Target, a transcriptional regulator from the TACK group: MDKDLTFFDSKGKFKILRILLKENEINISALLKRTKISYKFVERYLTELEKEGLIRQKRFGKIRIISLEDNKVTRILRDFFTELEDVEEENYIKGYA

Starting nanobody, numbered sequentially along its chain: QVQLQESGGGLVQAGGSLRLSCAASGNISNIIAMGWYRQAPGKEREFVASIIGGDLTNYADSVKGRFTISRDNAKNTVYLQMNSLKPEDTAVYYCAVVALSTNSPRPLYLYWGQGTQVTVSS

The two are predicted to dock like this:
Amino acid sequence: MDKDLTFFDSKGKFKILRILLKENEINISALLKRTKISYKFVERYLTELEKEGLIRQKRFGKIRIISLEDNKVTRILRDFFTELEDVEEENYIKGYA
Amino acid sequence: QVQLQESGGGLVQAGGSLRLSCAASGNISNIIAMGWYRQAPGKEREFVASIIGGDLTNYADSVKGRFTISRDNAKNTVYLQMNSLKPEDTAVYYCAVVALSTNSPRPLYLYWGQGTQVTVSS
Repeated sequence: MDKDLTFFDSKGKFKILRILLKENEINISALLKRTKISYKFVERYLTELEKEGLIRQKRFGKIRIISLEDNKVTRILRDFFTELEDVEEENYIKGYA
Repeated sequence: QVQLQESGGGLVQAGGSLRLSCAASGNISNIIAMGWYRQAPGKEREFVASIIGGDLTNYADSVKGRFTISRDNAKNTVYLQMNSLKPEDTAVYYCAVVALSTNSPRPLYLYWGQGTQVTVSS
């Protein structure tokens, strides 16, 4: 409680956000497959990202689409995340930190 | 509220160096990323460099190898070390910060500094 976890301490949340920053949208099934994160944790991360203003969700019957919001924050984050390689992304939260 | 204070700009001859600072203060929690943009007269503002978390850095191609971004998390301050400066680096440099507000709800906000002038003479 006394120590703040940074936004990017969660490897799963970072993976989801990077996919959306690159591709703008993805359905829930594809997201689960690409991230290999359990449905429970993906739901938690999507809820957090939505509250933070970074994504929105649309439902079309049984299909759920996760989309990046188009706002000043996400445009800046796209610039900031451009050029990141997968290797550096995977090493970002190495060592439990 | 939230305040960003840039400093370190000025006039320098080509080949010289400057170090820019941007200190963030006020009702900011959980700074997730900090960066620098620049805008020359008659041009659009362009990305220069970013640091995500504590150490993930990204640079525009035009400054790679010459500029280094770094961050002091204890003081919520980001730095831009600019070496081998060229006249085309002349611009107003703006600090940008993405952070959670200390006020609820917790969306991420984007904050901009007032800008600091960098002028590189030939």

All structures and effects on binding here are computed predictions, not measurements.

## Round 1

The binder's Ile32 rests against target Phe7 and Phe8, its Ser50 hydrogen-bonds to the target's Phe80 backbone, and its Leu56 meets target Tyr92. Does the I32L+S50F+L56Y variant show enhanced predicted affinity over the starting design?

Result: No, greatly diminished. No reliable pose emerges. Replacing the serine's hydroxyl with a bulky ring may be to blame, but the mutations cannot be separated.

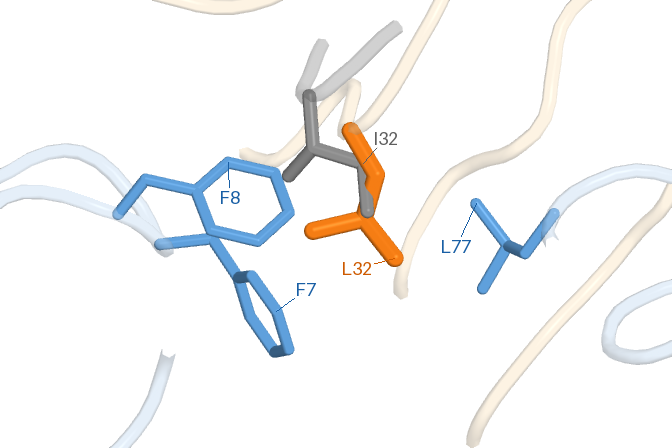
I32L laid onto the starting pose near target Phe7, Phe8 and Leu77, with the old side chain gray, the new one orange and target residues blue. In every panel, a dashed line is a polar contact in that particular model; the text goes by what most predictions agree on, which may be fewer bonds.

## Round 2

In CDR3, Leu108 touches target Phe7, Glu52 and Leu54, while Leu110 touches target Lys72 and Ile76. Predicted gain, loss or no change from L108S+L110Y?

Result: A large loss. The model cannot place the binder with confidence. Serine probably gives up useful hydrophobic surface, and tyrosine may fit poorly.

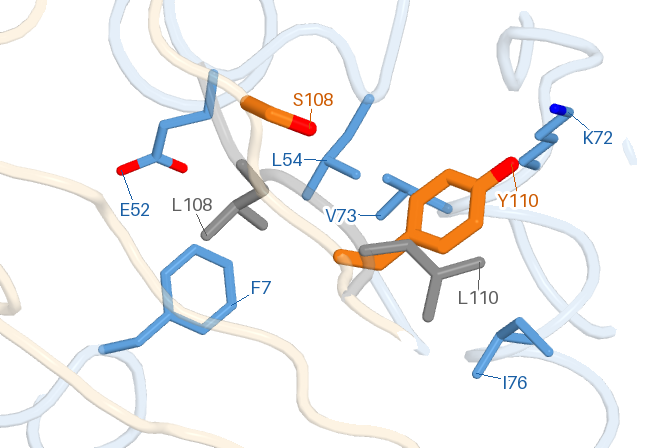
L108S+L110Y laid onto the starting pose near target Phe7, Glu52, Leu54, Lys72 and Ile76.

## Round 3

Binder Gly35 grazes target Phe80, and binder Gly53 has no lasting contact. Could G35L+G53A weaken the interaction with the target?

Result: Yes, it is predicted to weaken it sharply. The pose becomes uncertain. Glycine at 35 may leave room for the target's ring that leucine would fill.

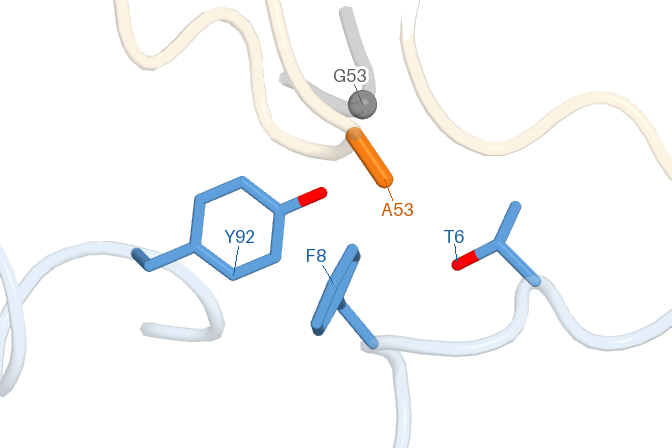
G53A laid onto the starting pose near target Thr6, Phe8 and Tyr92.

## Round 4

The binder's Gly35 and Ser50 both border target Phe80, and its Tyr109 brushes target Val73. Does G35H+S50T+Y109I reduce predicted binding?

Result: Yes, it reduces it greatly. No dependable complex forms. Threonine keeps a hydroxyl, but its extra methyl and the histidine ring could both crowd Phe80.

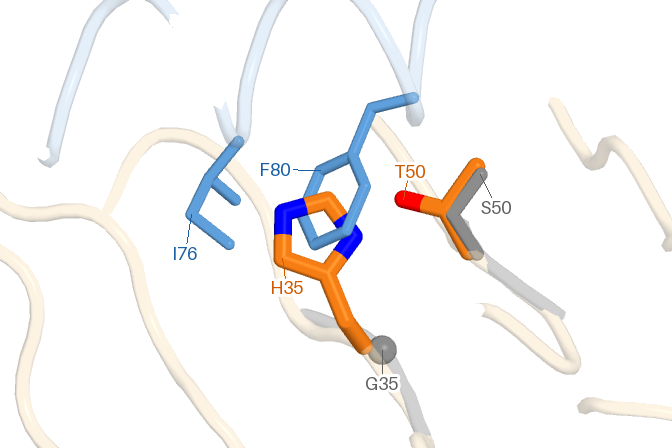
G35H+S50T laid onto the starting pose near target Ile76 and Phe80.

## Round 5

Binder Asn30 skims target Asp4 and Leu5, while binder Gly35 and Ser50 flank target Phe80. How would predicted binding shift if the binder took on N30F+G35I+S50H?

Result: It would likely weaken a great deal. The binder finds no settled position, plausibly because of added bulk around Phe80 again.

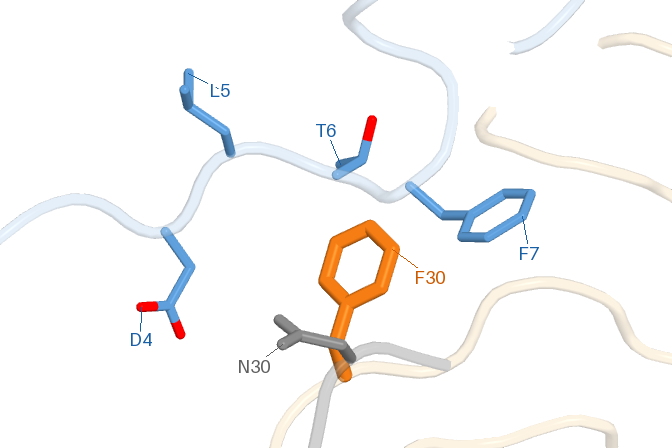
N30F laid onto the starting pose near target Asp4, Leu5, Thr6 and Phe7.

## Round 6

The binder's Gly53 lacks a stable partner, its Leu56 lies against target Tyr92, and its Arg106 just reaches target Lys51 and Glu52. Does the G53L+L56T+R106Y variant show enhanced predicted affinity over the working design, still the starting sequence?

Result: No, strongly diminished. The placement is unreliable, and these sparse contacts do not explain why.

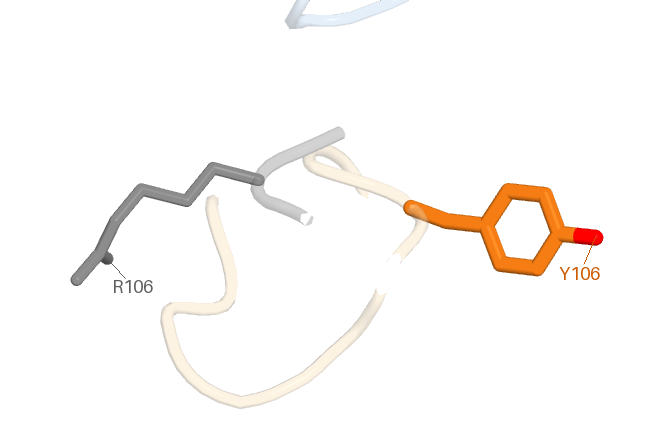
R106Y laid onto the starting pose, with no target residue close enough to draw.

## Round 7

Binder Ile52 nestles among target Phe8, Phe80 and Phe81. Binder Leu56 meets target Tyr92, and binder Leu108 meets target Phe7, Glu52 and Leu54. Predicted gain, loss or no change from I52L+L56T+L108M?

Result: A heavy loss. No trustworthy pose results. The substitutions look mild, which suggests that side-chain shape matters here as well as hydrophobicity.

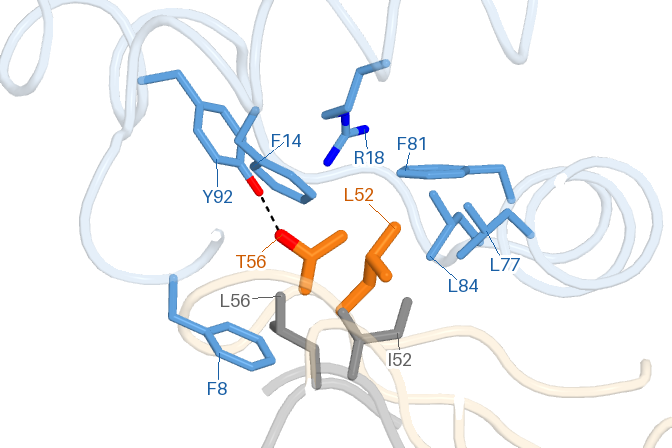
I52L+L56T near target Phe8, Phe14, Phe81, Leu84 and Tyr92.

## Round 8

The binder's Ile32 contacts target Phe7 and Phe8, and its Leu100 grazes target Glu52. Its Leu108 touches target Phe7 and Leu54 and shares a backbone hydrogen bond with Glu52. Could I32F+L100M+L108W weaken the interaction?

Result: Unlikely; it is predicted to strengthen it, and this becomes the working design. Phe32 reaches target Phe7, Leu17, Leu77 and Phe81, and Met100 settles against Glu52. Trp108 keeps the backbone bond, adds another hydrogen bond to Glu52 and touches target Leu54 and Val73. The larger rings probably fill the hydrophobic surface better, although binder Val98 loses Leu77 and no single mutation can be credited.

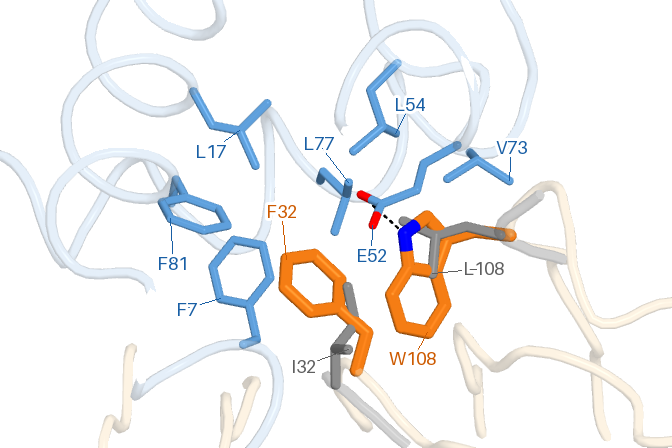
I32F+L108W among target Phe7, Leu17, Glu52, Leu54, Val73, Leu77 and Phe81.

## Round 9

In CDR2, Gly54 brushes target Phe8 and Tyr59 brushes target Glu83. Binder Asn58 hydrogen-bonds to the target's Phe80 backbone and touches Glu83 and Leu84. Does G54Y+N58V+Y59A reduce predicted binding?

Result: No, it increases it, and all three mutations are kept. Val58 gives up the hydrogen bond but stays against Glu83 and Leu84, while Tyr54 only skims target Thr6 and Ala59 skims Glu83. Valine may suit the nonpolar Leu84, but the contacts offer no clear explanation.

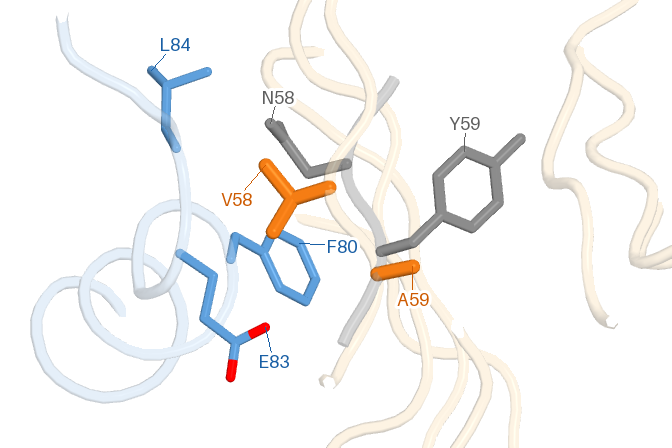
N58V+Y59A beside target Phe80, Glu83 and Leu84.

## Round 10

The binder's Ile52 now touches target Phe8 and Phe81, its Val58 target Glu83 and Leu84, and its Met100 target Glu52. How would predicted binding shift with I52L+V58T+M100S?

Result: It would likely weaken severely. Leu52 trades Phe8 for target Phe80, Thr58 keeps the same neighbors, and Ser100 loses contact. Binder Phe32 also leaves Phe81, and Trp108 loses its backbone bond, so the changes seem to loosen several loops together.

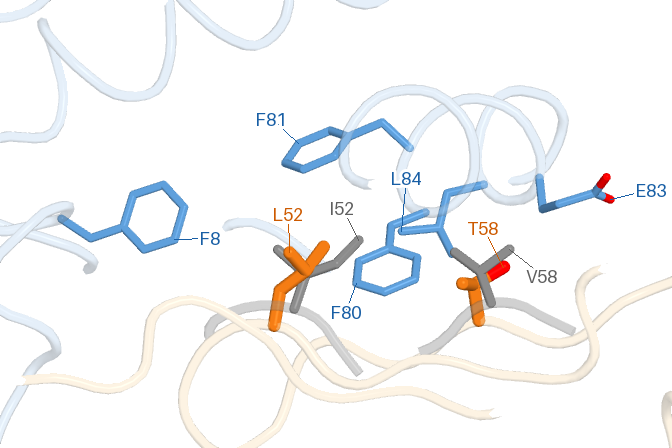
I52L+V58T near target Phe8, Phe80, Phe81, Glu83 and Leu84.

## Round 11

Binder Ile52 sits against target Phe8 and Phe81, and binder Tyr109 lightly meets target Val73. Does the I52F+Y109W variant show enhanced predicted affinity over the working design?

Result: No, much diminished. Phe52 contacts target Phe14, Phe80 and Phe81, while Trp109 stays marginal. Binder Leu56 loses target Leu84 and binder Leu110 loses target Lys72, hinting that the added bulk unseats other contacts.

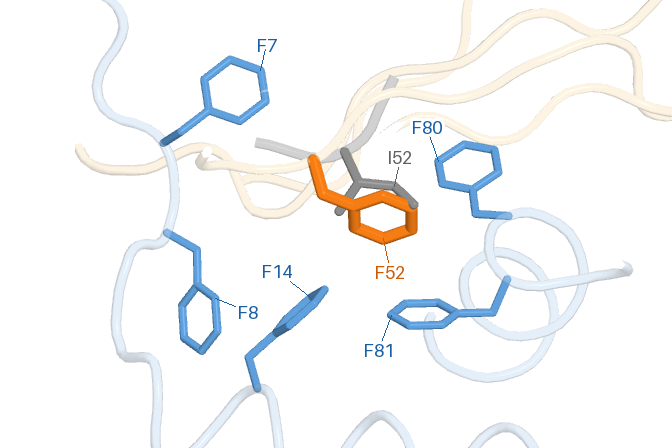
I52F among target Phe7, Phe8, Phe14, Phe80 and Phe81.

## Round 12

Binder Phe32 is surrounded by target Phe7, Phe8, Leu17, Leu77 and Phe81, and binder Arg106 lies along target Lys51 and Glu52. Predicted gain, loss or no change from F32W+R106N?

Result: A large loss. Trp32 no longer reaches Leu17 or Phe81, and Asn106 hardly meets Glu52. Binder Met100's contact and Trp108's backbone bond with Glu52 also disappear. Tryptophan may be too wide for the pocket, and asparagine too short to support CDR3.

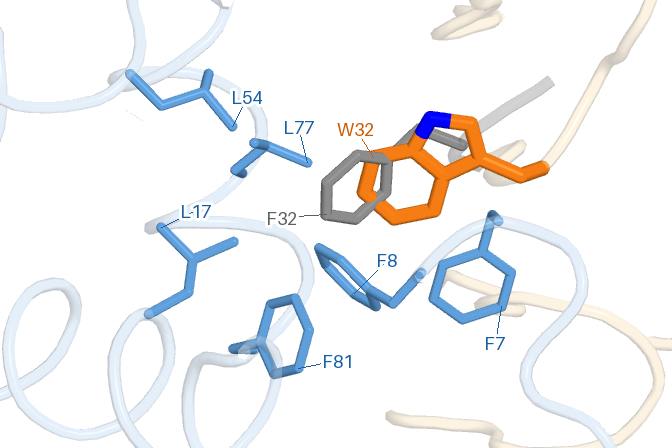
F32W among target Phe7, Phe8, Leu17, Leu77 and Phe81.

## Round 13

The binder's Ile28 has no regular partner. Its Asn30 hydrogen-bonds to the target's Leu5 backbone and touches Thr6, and its Val58 meets target Glu83 and Leu84. Could I28V+N30S+V58L weaken the interaction?

Result: Yes, it is predicted to weaken it. Val28 stays clear of the target and Leu58 adds target Phe81, but Ser30 merely grazes Leu5. The lost hydrogen bond may outweigh the extra packing.

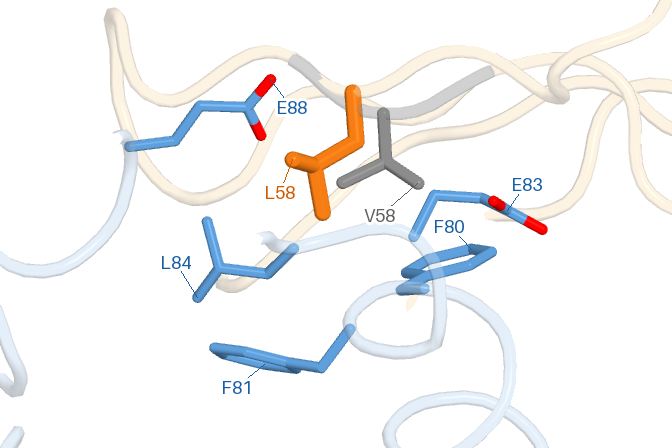
V58L near target Phe81, Glu83 and Leu84.

## Round 14

Binder Phe32 fills the target's hydrophobic pocket, binder Gly35 borders target Phe80, and binder Pro107 rests on target Glu52. Does F32Y+G35F+P107L reduce predicted binding?

Result: Yes, it reduces it drastically. No credible pose remains. Burying tyrosine's hydroxyl could be costly, and a ring at 35 probably crowds Phe80.

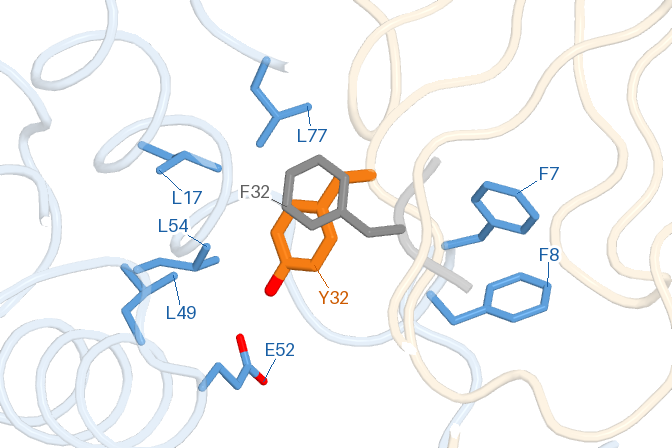
F32Y near target Phe7, Phe8, Leu17 and Leu77.

## Round 15

Binder Ser29 makes no consistent contact, and binder Pro107 leans on target Glu52. How would predicted binding shift with S29P+P107F?

Result: It would probably strengthen, and both mutations join the working design. Neither new residue holds the target, but the pose moves. The binder's Phe32 and Ile52 gain target Phe14, and its Met100 swaps target Glu52 for Phe8. Phe32 leaves target Leu17, and Trp108 loses its backbone bond. Proline restricts the backbone, so adding one and removing another may help indirectly by reshaping the loops.

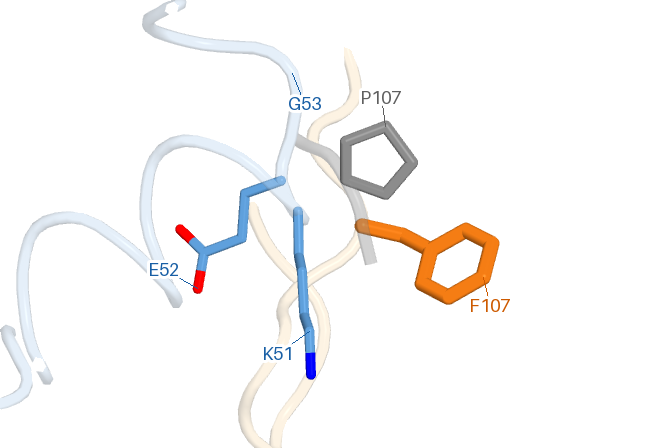
P107F near target Lys51, Glu52 and Gly53.

## Round 16

Binder Phe32 now touches target Phe7, Phe8, Phe14, Leu77 and Phe81, while binder Gly53 brushes Phe7. Does the F32E+G53W variant show enhanced predicted affinity over the working design?

Result: No, greatly diminished. The pose moves, and Glu32 retains only Phe7, hydrogen-bonding to its backbone. Trp53 reaches target Phe8, Phe14 and Tyr92, but binder Ile52 loses Phe14. A charged side chain is probably a poor substitute for a ring in this oily pocket.

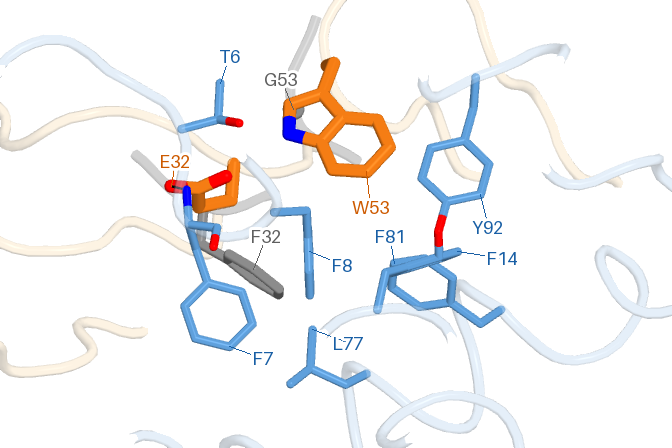
F32E+G53W near target Phe7, Phe8, Phe14, Leu77, Phe81 and Tyr92.

## Round 17

The binder's Gly35 grazes target Phe80, its Ser50 hydrogen-bonds to that residue's backbone, and its Ile52 contacts target Phe7, Phe14 and Phe81. Predicted gain, loss or no change from G35L+S50N+I52F?

Result: A steep loss. The model finds no convincing pose. All three side chains grow, likely overfilling the space around the target's phenylalanines.

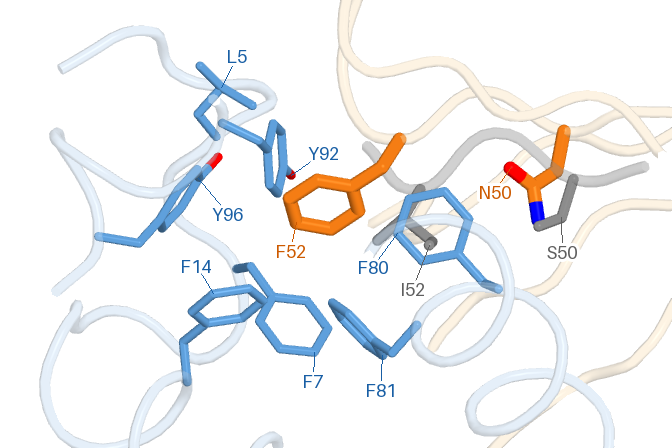
S50N+I52F near target Phe7, Phe14, Phe80 and Phe81.

## What this target wants

The best design comes from round 15 and carries S29P+I32F+G54Y+N58V+Y59A+L100M+P107F+L108W. It has a confidently modelled interface and far better predicted binding than the start.

Final sequence: QVQLQESGGGLVQAGGSLRLSCAASGNIPNIFAMGWYRQAPGKEREFVASIIGYDLTVAADSVKGRFTISRDNAKNTVYLQMNSLKPEDTAVYYCAVVAMSTNSPRFWYLYWGQGTQVTVSS

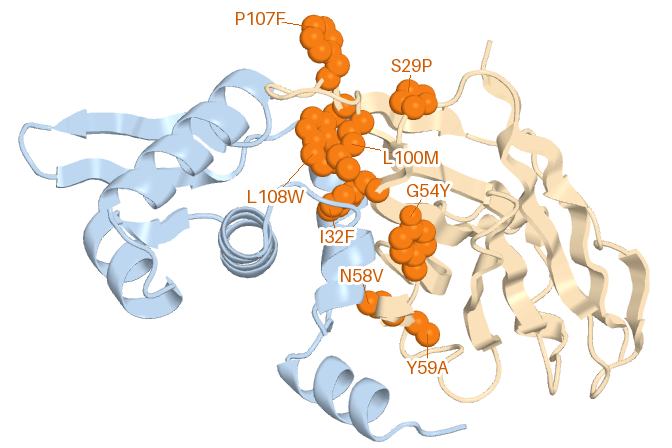
The final complex, with the target pale blue, the binder pale orange and the side chains that differ from the start as orange spheres.

The predictions favor hydrophobic side chains shaped to the target's cluster of Phe7, Phe8, Phe14, Leu77 and Phe81, chiefly phenylalanine at binder position 32 and isoleucine at 52. Binder Tyr54 and Met100 add to this packing, and Leu56 and Val58 cover target Leu84. Tryptophan at 108 combines nonpolar contact with target Phe8, Leu54 and Val73 with a hydrogen bond to Glu52.

Around target Phe80, they favor small residues at binder positions 33, 35 and 50, with Ser50 bonding to the target backbone and aromatic Tyr37 and Phe47 alongside. Binder Leu110 and Trp112 cover target Ile76. Polar links complete the interface: binder Tyr37 hydrogen-bonds to target Asp79, and binder Lys64 and Arg106 form salt bridges with target Glu83 and Asp9, respectively.

The predictions disfavor enlarging binder Gly35, Ser50 or Gly53, replacing Ile52 even with leucine, and putting a charged, hydroxyl-bearing or larger side chain in place of Phe32. Every mutation came with others, so these preferences are inferences from combinations.